User: The target is a DUF3572 domain-containing protein from Kaustia mangrovi: MRKTTAMTAESAEILALRALQFLASDPERLGRFLAATGTGPEDLKARAGDPTFLGSVLDHLLQDESLIFLFAETENISPATPEAARRMLPGGLPLAEG

The starting binder is a nanobody: DVQLVESGGGLVQPGGSLRLSCAASGDTSGFDAMGWYRQAPGKQRELVATILNIFFESYADSVKGRFTISRDNAKNTVYLQMNSLRPEDTAVYYCNAKKLGRDFELDEYWGQGTLVTVSS

Predicted structure:
């Protein structure tokens, strides 16, 4: 039985986990992400369950347009999808002006 | 078409072990997440365990330390090792798989269920 659901927080968490796997498939990309977020490689599993951390994975992609396009091409998704997914995770909406 | 085929259910004494398997057939494209839910008679279906990749696996509190989920990506198969089984674990166990589509839609698939009975 198949059920299709439009964009949700769950969809965004899944996309962020795919993005984490994408970064981990290349040691250079993974190393840059770990350095940028202050995350040790041994901590990835523990933090992958935290939606705030998953938001930081997408933030890392969103800072580099060529990385966004490569990820989107690799995963066969729209390049706009990572930004849409980011908005569904904690810290993603620019609602706080102060 | 995708079909999820569960196996490994049965009758077991309290304290015993069972290993459930769920294999995807049909369109063998990879799934983003696979997992197990269960439904006891008269109760709502509840999440037991889910696994997406080596970074993410999650368990219901009632099974932590007793159940272990694992996945063989080459076979599109997910397993649930159930140890220290209790009568409260008696339920129909359902395999679940989830896949993100190109337009960020979430496709969700369910198996037919396999009965686990824990009884002295």
């Amino acid at each position: 039985m198949r059920k299709t659901t439009a964009m949700t927080a769950e969809s965004a968490e899944i996309l962020a986990l795919r993005a984490l796997q994408f970064l981990a498939s290349d040691p250079e990309r993974l190393g840059r992400f770990l350095a940028a977020t202050g995350t040790g490689p041994e901590d990835l599993k523990a933090r992958a369950g935290d939606p705030t951390f998953l938001g930081s994975v997408l933030d890392h992609l969103l800072q580099d347009e060529s990385l966004i396009f490569l990820f989107a091409e690799t995963e066969n998704i729209s390049p706009a999808t990572p930004e849409a997914a980011r908005r569904m995770l904690p810290g993603g909406l620019p609602l706080a002006e102060g | 078409d995708v079909q999820l085929v569960e196996s490994g259910g049965g009758l077991v004494q309290p304290g015993g072990s069972l290993r459930l398997s769920c294999a995807a057939s049909g369109d063998t494209s990879g799934f983003d997440a696979m997992g197990w839910y269960r439904q006891a008679p008269g109760k709502q279906r509840e999440l037991v365990a889910t696994i997406l990749n080596i970074f993410f696996e999650s368990y219901a509190d009632s099974v932590k330390g007793r159940f272990t989920i694992s996945r063989d990506n080459a076979k599109n198969t997910v397993y649930l090792q159930m140890n220290s089984l209790r009568p409260e674990d008696t339920a129909v166990y359902y395999c679940n798989a989830k896949k993100l589509g190109r337009d960020f839609e979430l496709d969700e698939y369910w198996g037919q269920g396999t009965l686990v009975t824990v009884s002295s």

How does it sit on the target?

Advisor: The structures and binding changes here are all computed predictions, not observations. Numbering is sequential along each chain, rather than by an antibody scheme.

In the binder's CDR2, Leu52, Phe55 and Phe56 cover a largely hydrophobic helical surface around target Leu17 and Leu20. Binder Asp32 in CDR1 forms a salt bridge with target Arg18, as does binder Lys98 with target Glu10. In CDR3, Leu100 and Phe104 rest against target Ser11 and Leu15, while the backbone from Leu106 to framework Trp110 pairs with the target's N-terminal segment.

User: I need a binder at least as good as this parent. Does L52I/F55L clear that bar?

Advisor: Yes, it is predicted to match the parent, which stays in place. Binder Ile52 meets target Ile14 and Leu17 as leucine does. Leu55 gives up the ring's fit against target Leu20, Gln21, Ala24 and Leu44, and binder Asn53 loses its hydrogen bond to the target's Leu17 backbone, at no evident net cost.

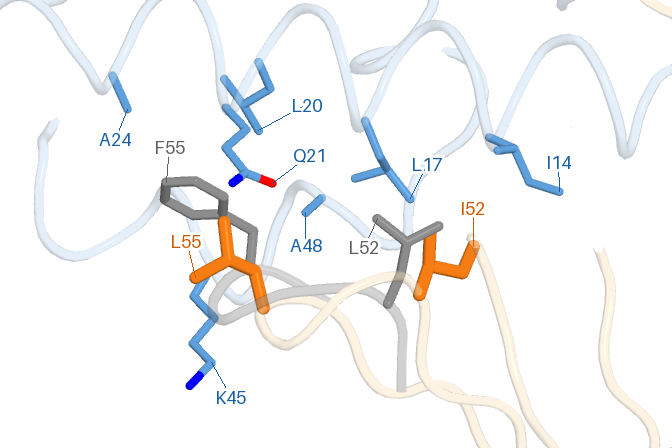
F55L and L52I near target Ile14, Leu17 and Leu20, with old side chains gray, new ones orange and target residues blue. Dashes in these pictures mark polar contacts in a single prediction; the discussion ignores those that don't recur across predictions.

User: What happens to affinity with L52N/L106V?

Advisor: Predicted affinity holds steady, so the parent stays. Binder Asn52 keeps target Leu17 but releases Ile14, while Val106 trades a backbone bond with target Thr5 for contact with Ser11 and Ile14. The pose shifts, bringing binder Ile54 against target Leu17 and Leu20, which may compensate.

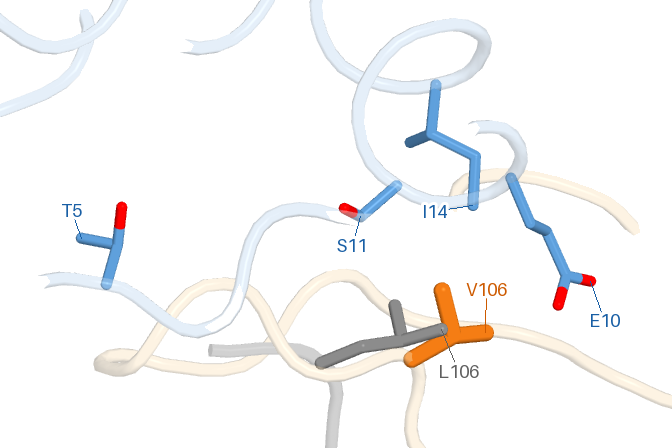
L106V beside target Thr5, Glu10, Ser11 and Ile14.

User: Does L100Q/G101Y tend to improve or spoil binding?

Advisor: It is predicted to spoil it badly, leaving no reliable pose. In the parent, Leu100 lies against target Ser11, Ile14 and Leu15, and Gly101 grazes target Ile77. Polar glutamine or bulky tyrosine could be responsible.

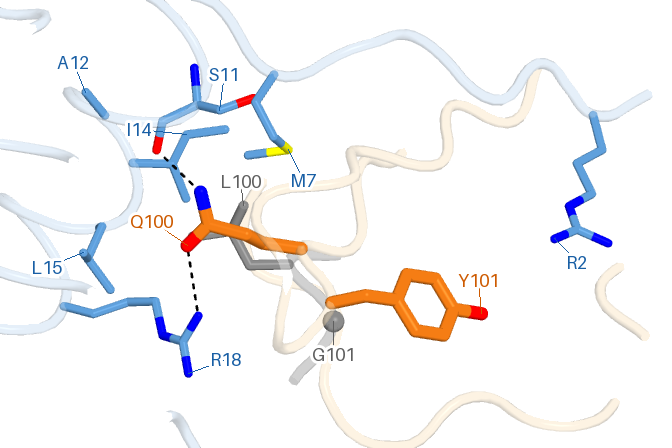
L100Q and G101Y near target Ser11, Ile14 and Leu15.

User: Does F55D/G101Y cost us anything?

Advisor: Yes, much of the predicted binding goes, and the binder cannot be placed with confidence. Aspartate puts a charge where binder Phe55 meets target Leu20 and Leu44, plausibly a poor match, but Tyr101 is again a suspect.

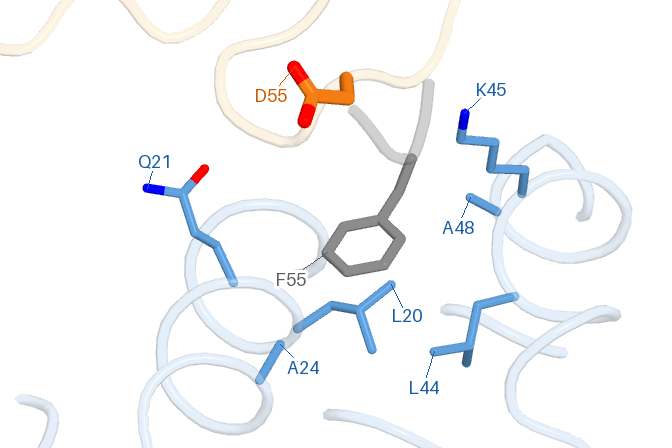
F55D laid onto the earlier design's pose, near target Leu20, Ala24 and Leu44.

User: Is N53W/F104K at least as good as the parent?

Advisor: No, it is predicted to fall far short, with no trustworthy pose. The binder loses the Asn53 side chain that bonds to target Leu17, and the Phe104 ring lying among target Met7, Leu15 and Ala85. Added bulk and added charge cannot be separated as causes.

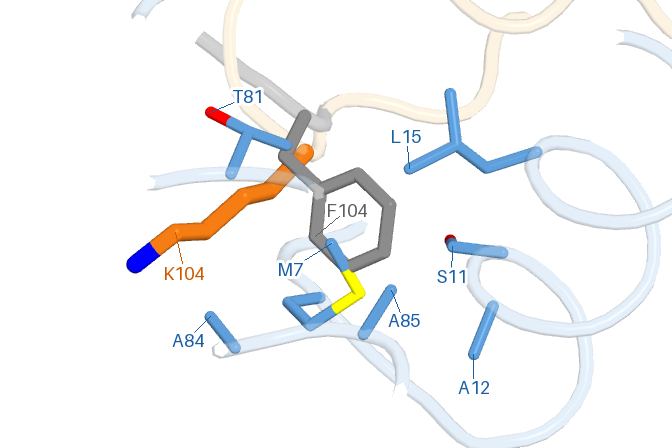
F104K among target Met7, Leu15, Thr81 and Ala85.

User: How does affinity respond to F56K/F104G?

Advisor: Predicted affinity rises, and this design becomes the parent. Binder Lys56 retains the contacts with target Leu17 and Gly49. Gly104 gives up the ring's broad contact but hydrogen-bonds through its backbone to target Ser11, and the binder's Arg102 backbone gains a bond to target Thr81. Glycine may let the loop settle closer, though neither substitution is isolated.

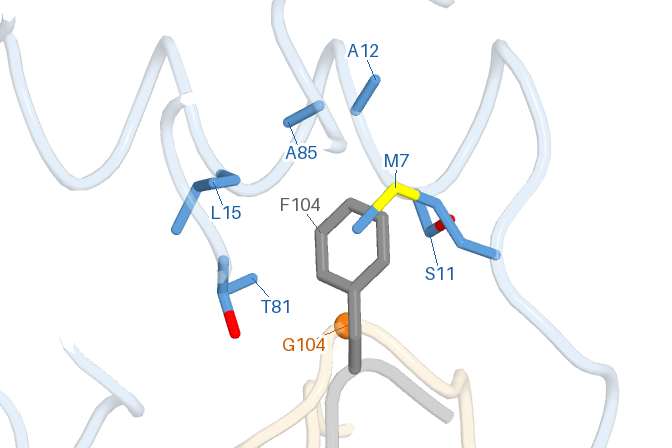
F104G near target Met7, Ser11 and Thr81.

User: Does L106F/Y109E help or harm binding?

Advisor: It is predicted to harm it greatly. Binder Leu106 pairs its backbone with target Thr5 and contacts Glu10 and Ile14, whereas Phe106 meets only Ser11. Glu109 scarcely reaches target Arg2, which tyrosine leans against, and binder Trp110 loses its backbone bond to target Met1. The strand pairing appears to loosen.

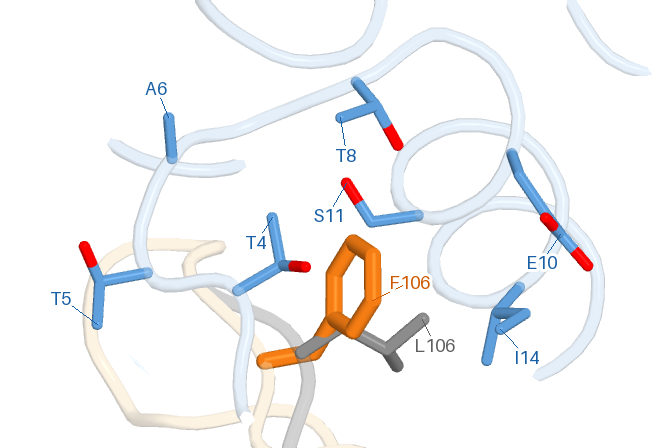
L106F beside target Thr5, Glu10 and Ser11.

User: Is any binding lost with L52M/K98T?

Advisor: Yes, modelled binding is weaker. Binder Met52 adds target Ile14 to its Leu17 contact, but short, neutral Thr98 cannot keep lysine's salt bridge with target Glu10. That missing charge pair is the likelier cause.

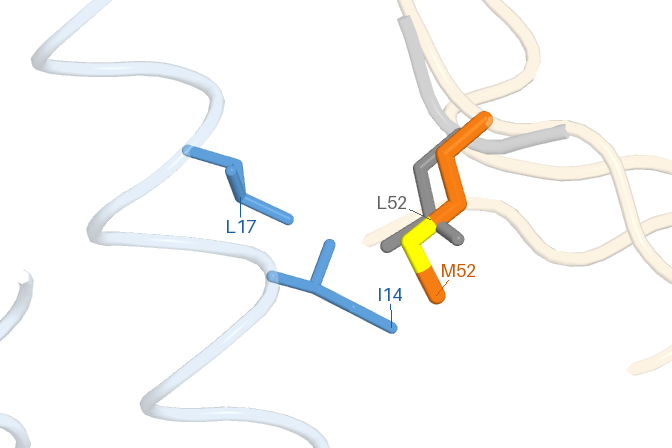
L52M beside target Ile14 and Leu17.

User: Does G101L/G104T measure up to the parent?

Advisor: No, it is predicted to be far worse, and no dependable pose emerges. The parent's Gly101 skims target Ile77, and its Gly104 bonds to target Ser11. A side chain at either position might obstruct that loop shape.

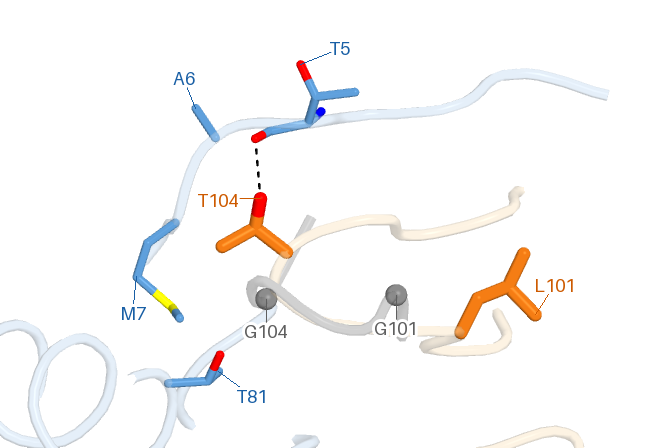
G104T and G101L near target Thr5, Met7 and Thr81.

User: What does F55L/R102Y do to affinity?

Advisor: Computed affinity stays level, and the parent is kept. Binder Tyr102 loses arginine's hydrogen bond to target Asn76 but lies along Asn76, Ile77 and Ser78, preserving its backbone bonds to Ser78 and Thr81. Those may matter more than the side chain. Binder Leu55 moves to target Leu17 and Ala48, and the binder's Asn53 bond disappears.

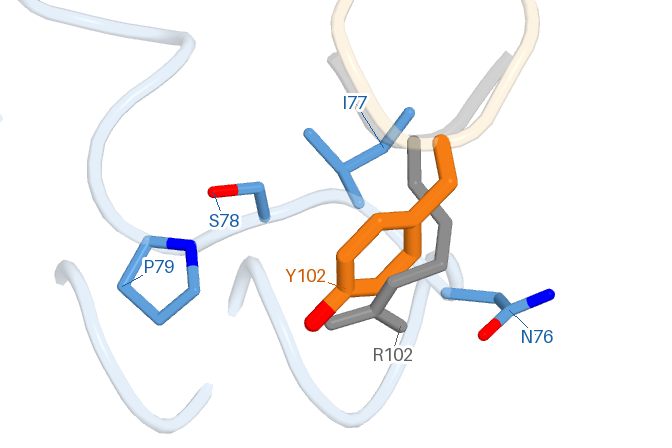
R102Y alongside target Asn76, Ile77 and Ser78.

User: Does F55L/S58K improve binding or spoil it?

Advisor: It is predicted to do neither, so it is not carried forward. Binder Lys58 forms a salt bridge with target Glu13, where serine has no lasting contact. That may offset Leu55 retaining only target Leu20 and binder Asn53 losing its bond, although the other F55L designs hold level without it.

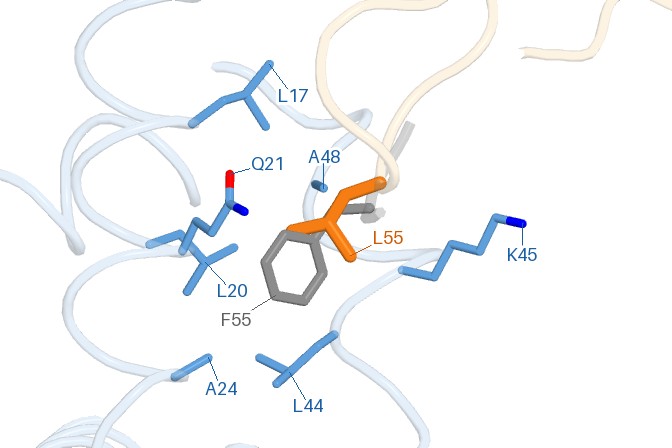
F55L near target Leu17, Leu20 and Leu44.

User: Do we pay for L52I/D103E in binding?

Advisor: No, predicted binding improves, making this the new parent. Binder Ile52 reaches target Ile14 as well as Leu17, and Asn53 gains contact with that leucine, though binder Phe55 leaves target Ala24. Glu103, like aspartate, only brushes target Met7, Ser78 and Thr81. A snugger CDR2 is plausible, but L52I brings no gain alongside F55L, so the credit is uncertain.

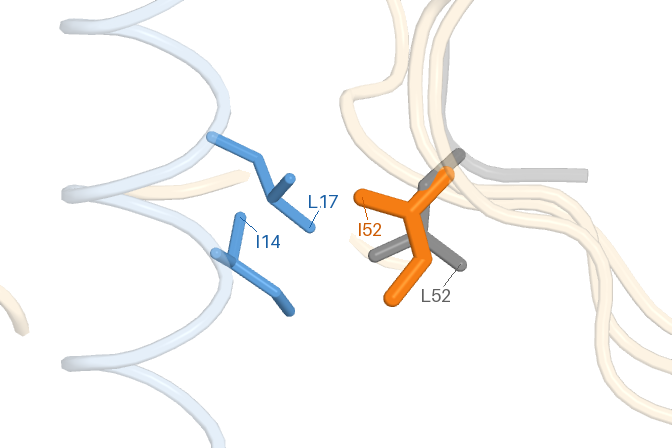
L52I beside target Ile14 and Leu17.

User: Does M34L/G101L clear the bar this parent sets?

Advisor: Yes, it is predicted to match the parent, without replacing it. Binder position 34 stays off the interface. Leu101 only grazes the target, while binder Leu100 gains target Arg18 and Ile77, and binder Glu105 loses target Thr4. Leucine being tolerated here points toward Thr104 as the problem in G101L/G104T.

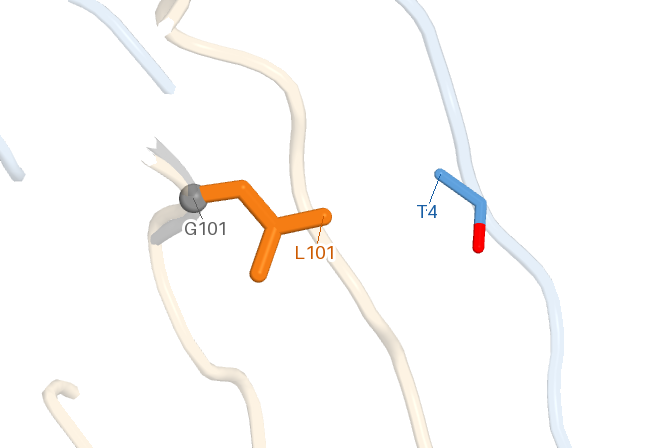
G101L near target Thr4.

User: Where does affinity go with F55I/E103T?

Advisor: Predicted affinity falls. Binder Ile55 meets target Leu17 instead of Leu20, Gln21 and Leu44, and binder Asn53 and Lys56 both lose hold of Leu17. Thr103 remains as peripheral as glutamate. Isoleucine's branching near the backbone may unsettle CDR2, though the lost charge at 103 could also count.

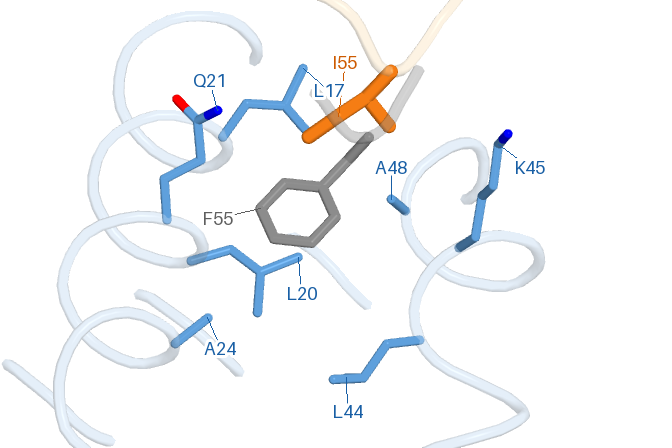
F55I near target Leu17, Leu20, Gln21 and Leu44.

User: Is I52L/K56E likely to strengthen or weaken binding?

Advisor: It is expected to weaken it. Binder Leu52 keeps target Ile14 and Leu17. The parent's Lys56, however, forms a salt bridge with target Glu13, and Glu56 loses this along with close contact to target Leu17 and Gly49. The binder's Asn53 bond also goes. Repulsion between the glutamates is a reasonable inference.

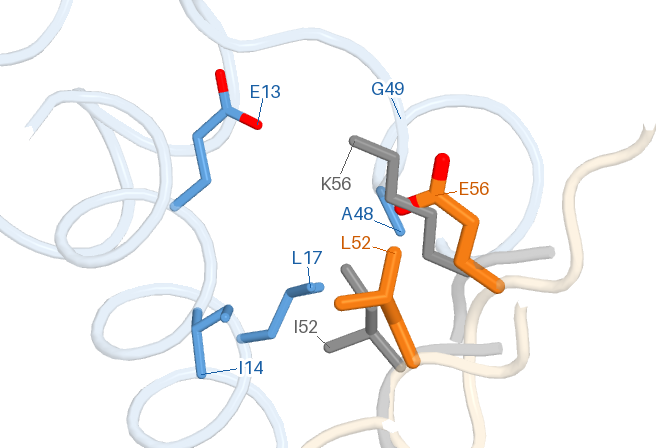
K56E and I52L near target Glu13, Ile14, Leu17 and Gly49.

User: Does F55G/K98S cost any binding?

Advisor: Yes, the predicted loss is large. Neither new residue keeps a stable contact, so the binder forfeits both the ring against target Leu20, Gln21 and Leu44 and the salt bridge to target Glu10. Binder Asn53 and Lys56 also release target Leu17. Weakening separate anchors together probably explains the size.

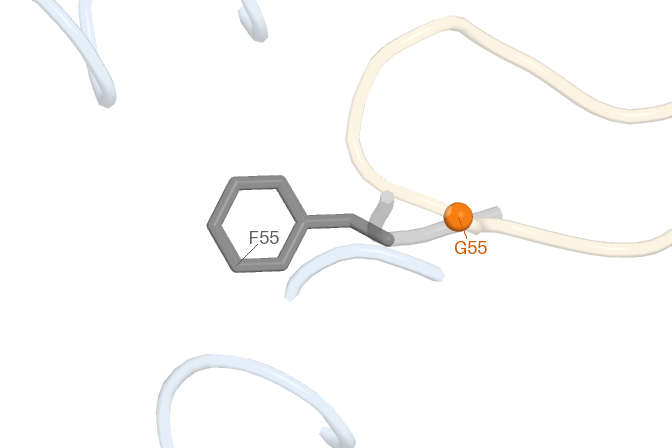
F55G with the old binder laid onto the new pose and no target residue close enough to draw.

User: Can D32W/L100D at least equal the parent?

Advisor: No, its predicted binding is far weaker. Binder Trp32 touches target Ile14 and Arg18 but loses aspartate's salt bridge to the latter. Binder Asp100 takes over that bridge while abandoning target Ser11 and Leu15, and binder Lys56 loses its bridge to target Glu13. The relocated charge apparently cannot repay those losses.

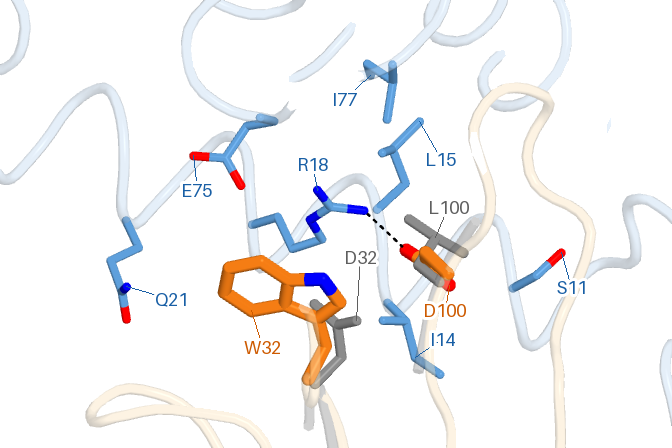
L100D and D32W near target Ser11, Ile14, Leu15 and Arg18.

User: What happens to affinity when I52L/Y109W is introduced?

Advisor: Modelled affinity is about the same, and the parent stays. Binder Trp109 rests against target Arg2 as tyrosine does, suggesting either ring serves. Leu52 keeps target Leu17 but loses Ile14, amid small contact shifts elsewhere in CDR2.

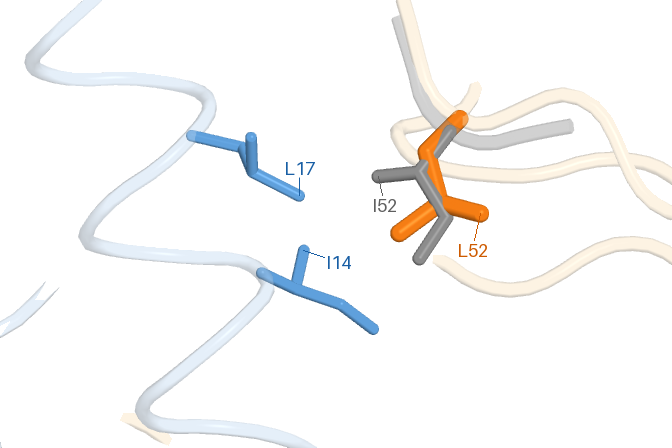
I52L beside target Ile14 and Leu17.

User: Which design comes out best overall?

Advisor: The one carrying L52I/F56K/D103E/F104G. It is predicted to bind far better than the start, with moderate confidence in its interface.

Its sequence is: DVQLVESGGGLVQPGGSLRLSCAASGDTSGFDAMGWYRQAPGKQRELVATIINIFKESYADSVKGRFTISRDNAKNTVYLQMNSLRPEDTAVYYCNAKKLGREGELDEYWGQGTLVTVSS

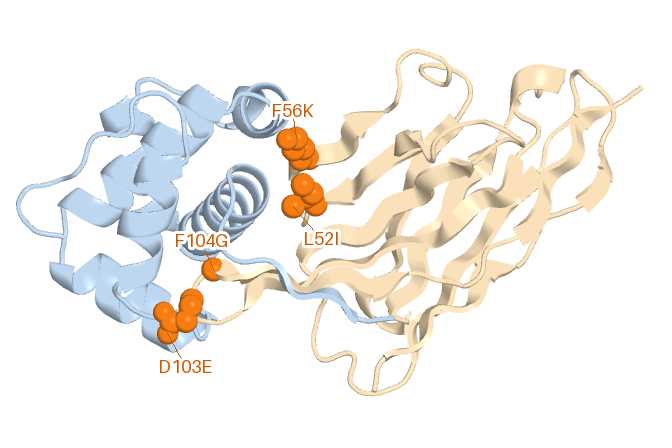
The whole final complex, with the target pale blue, the binder pale orange and side chains that differ from the start as orange spheres.

User: What does this target want from a binder?

Advisor: Since the substitutions come in pairs, each preference is an inference. The predictions favor hydrophobic cover for the target's helices: isoleucine or leucine at binder 52 against target Ile14 and Leu17, Leu100 against target Leu15, and Phe55 against target Leu20 and Leu44. Leucine is tolerated at 55, while designs with aspartate, glycine or isoleucine there fare worse.

Around that patch they favor complementary charges, with binder Asp32, Lys56 and Lys98 facing target Arg18, Glu13 and Glu10 respectively.

In CDR3 they favor backbone hydrogen bonds: Gly104 to target Ser11, position 102 to target Ser78 and Thr81, and Leu106 and Glu108 along the target's N-terminal strand. Binder Asp107 and an aromatic residue at 109 engage target Arg2.

They argue against removing binder Lys98, an acid at 56, polar residues at 100, tyrosine at 101, lysine or threonine at 104, and substitutions that loosen the strand pairing.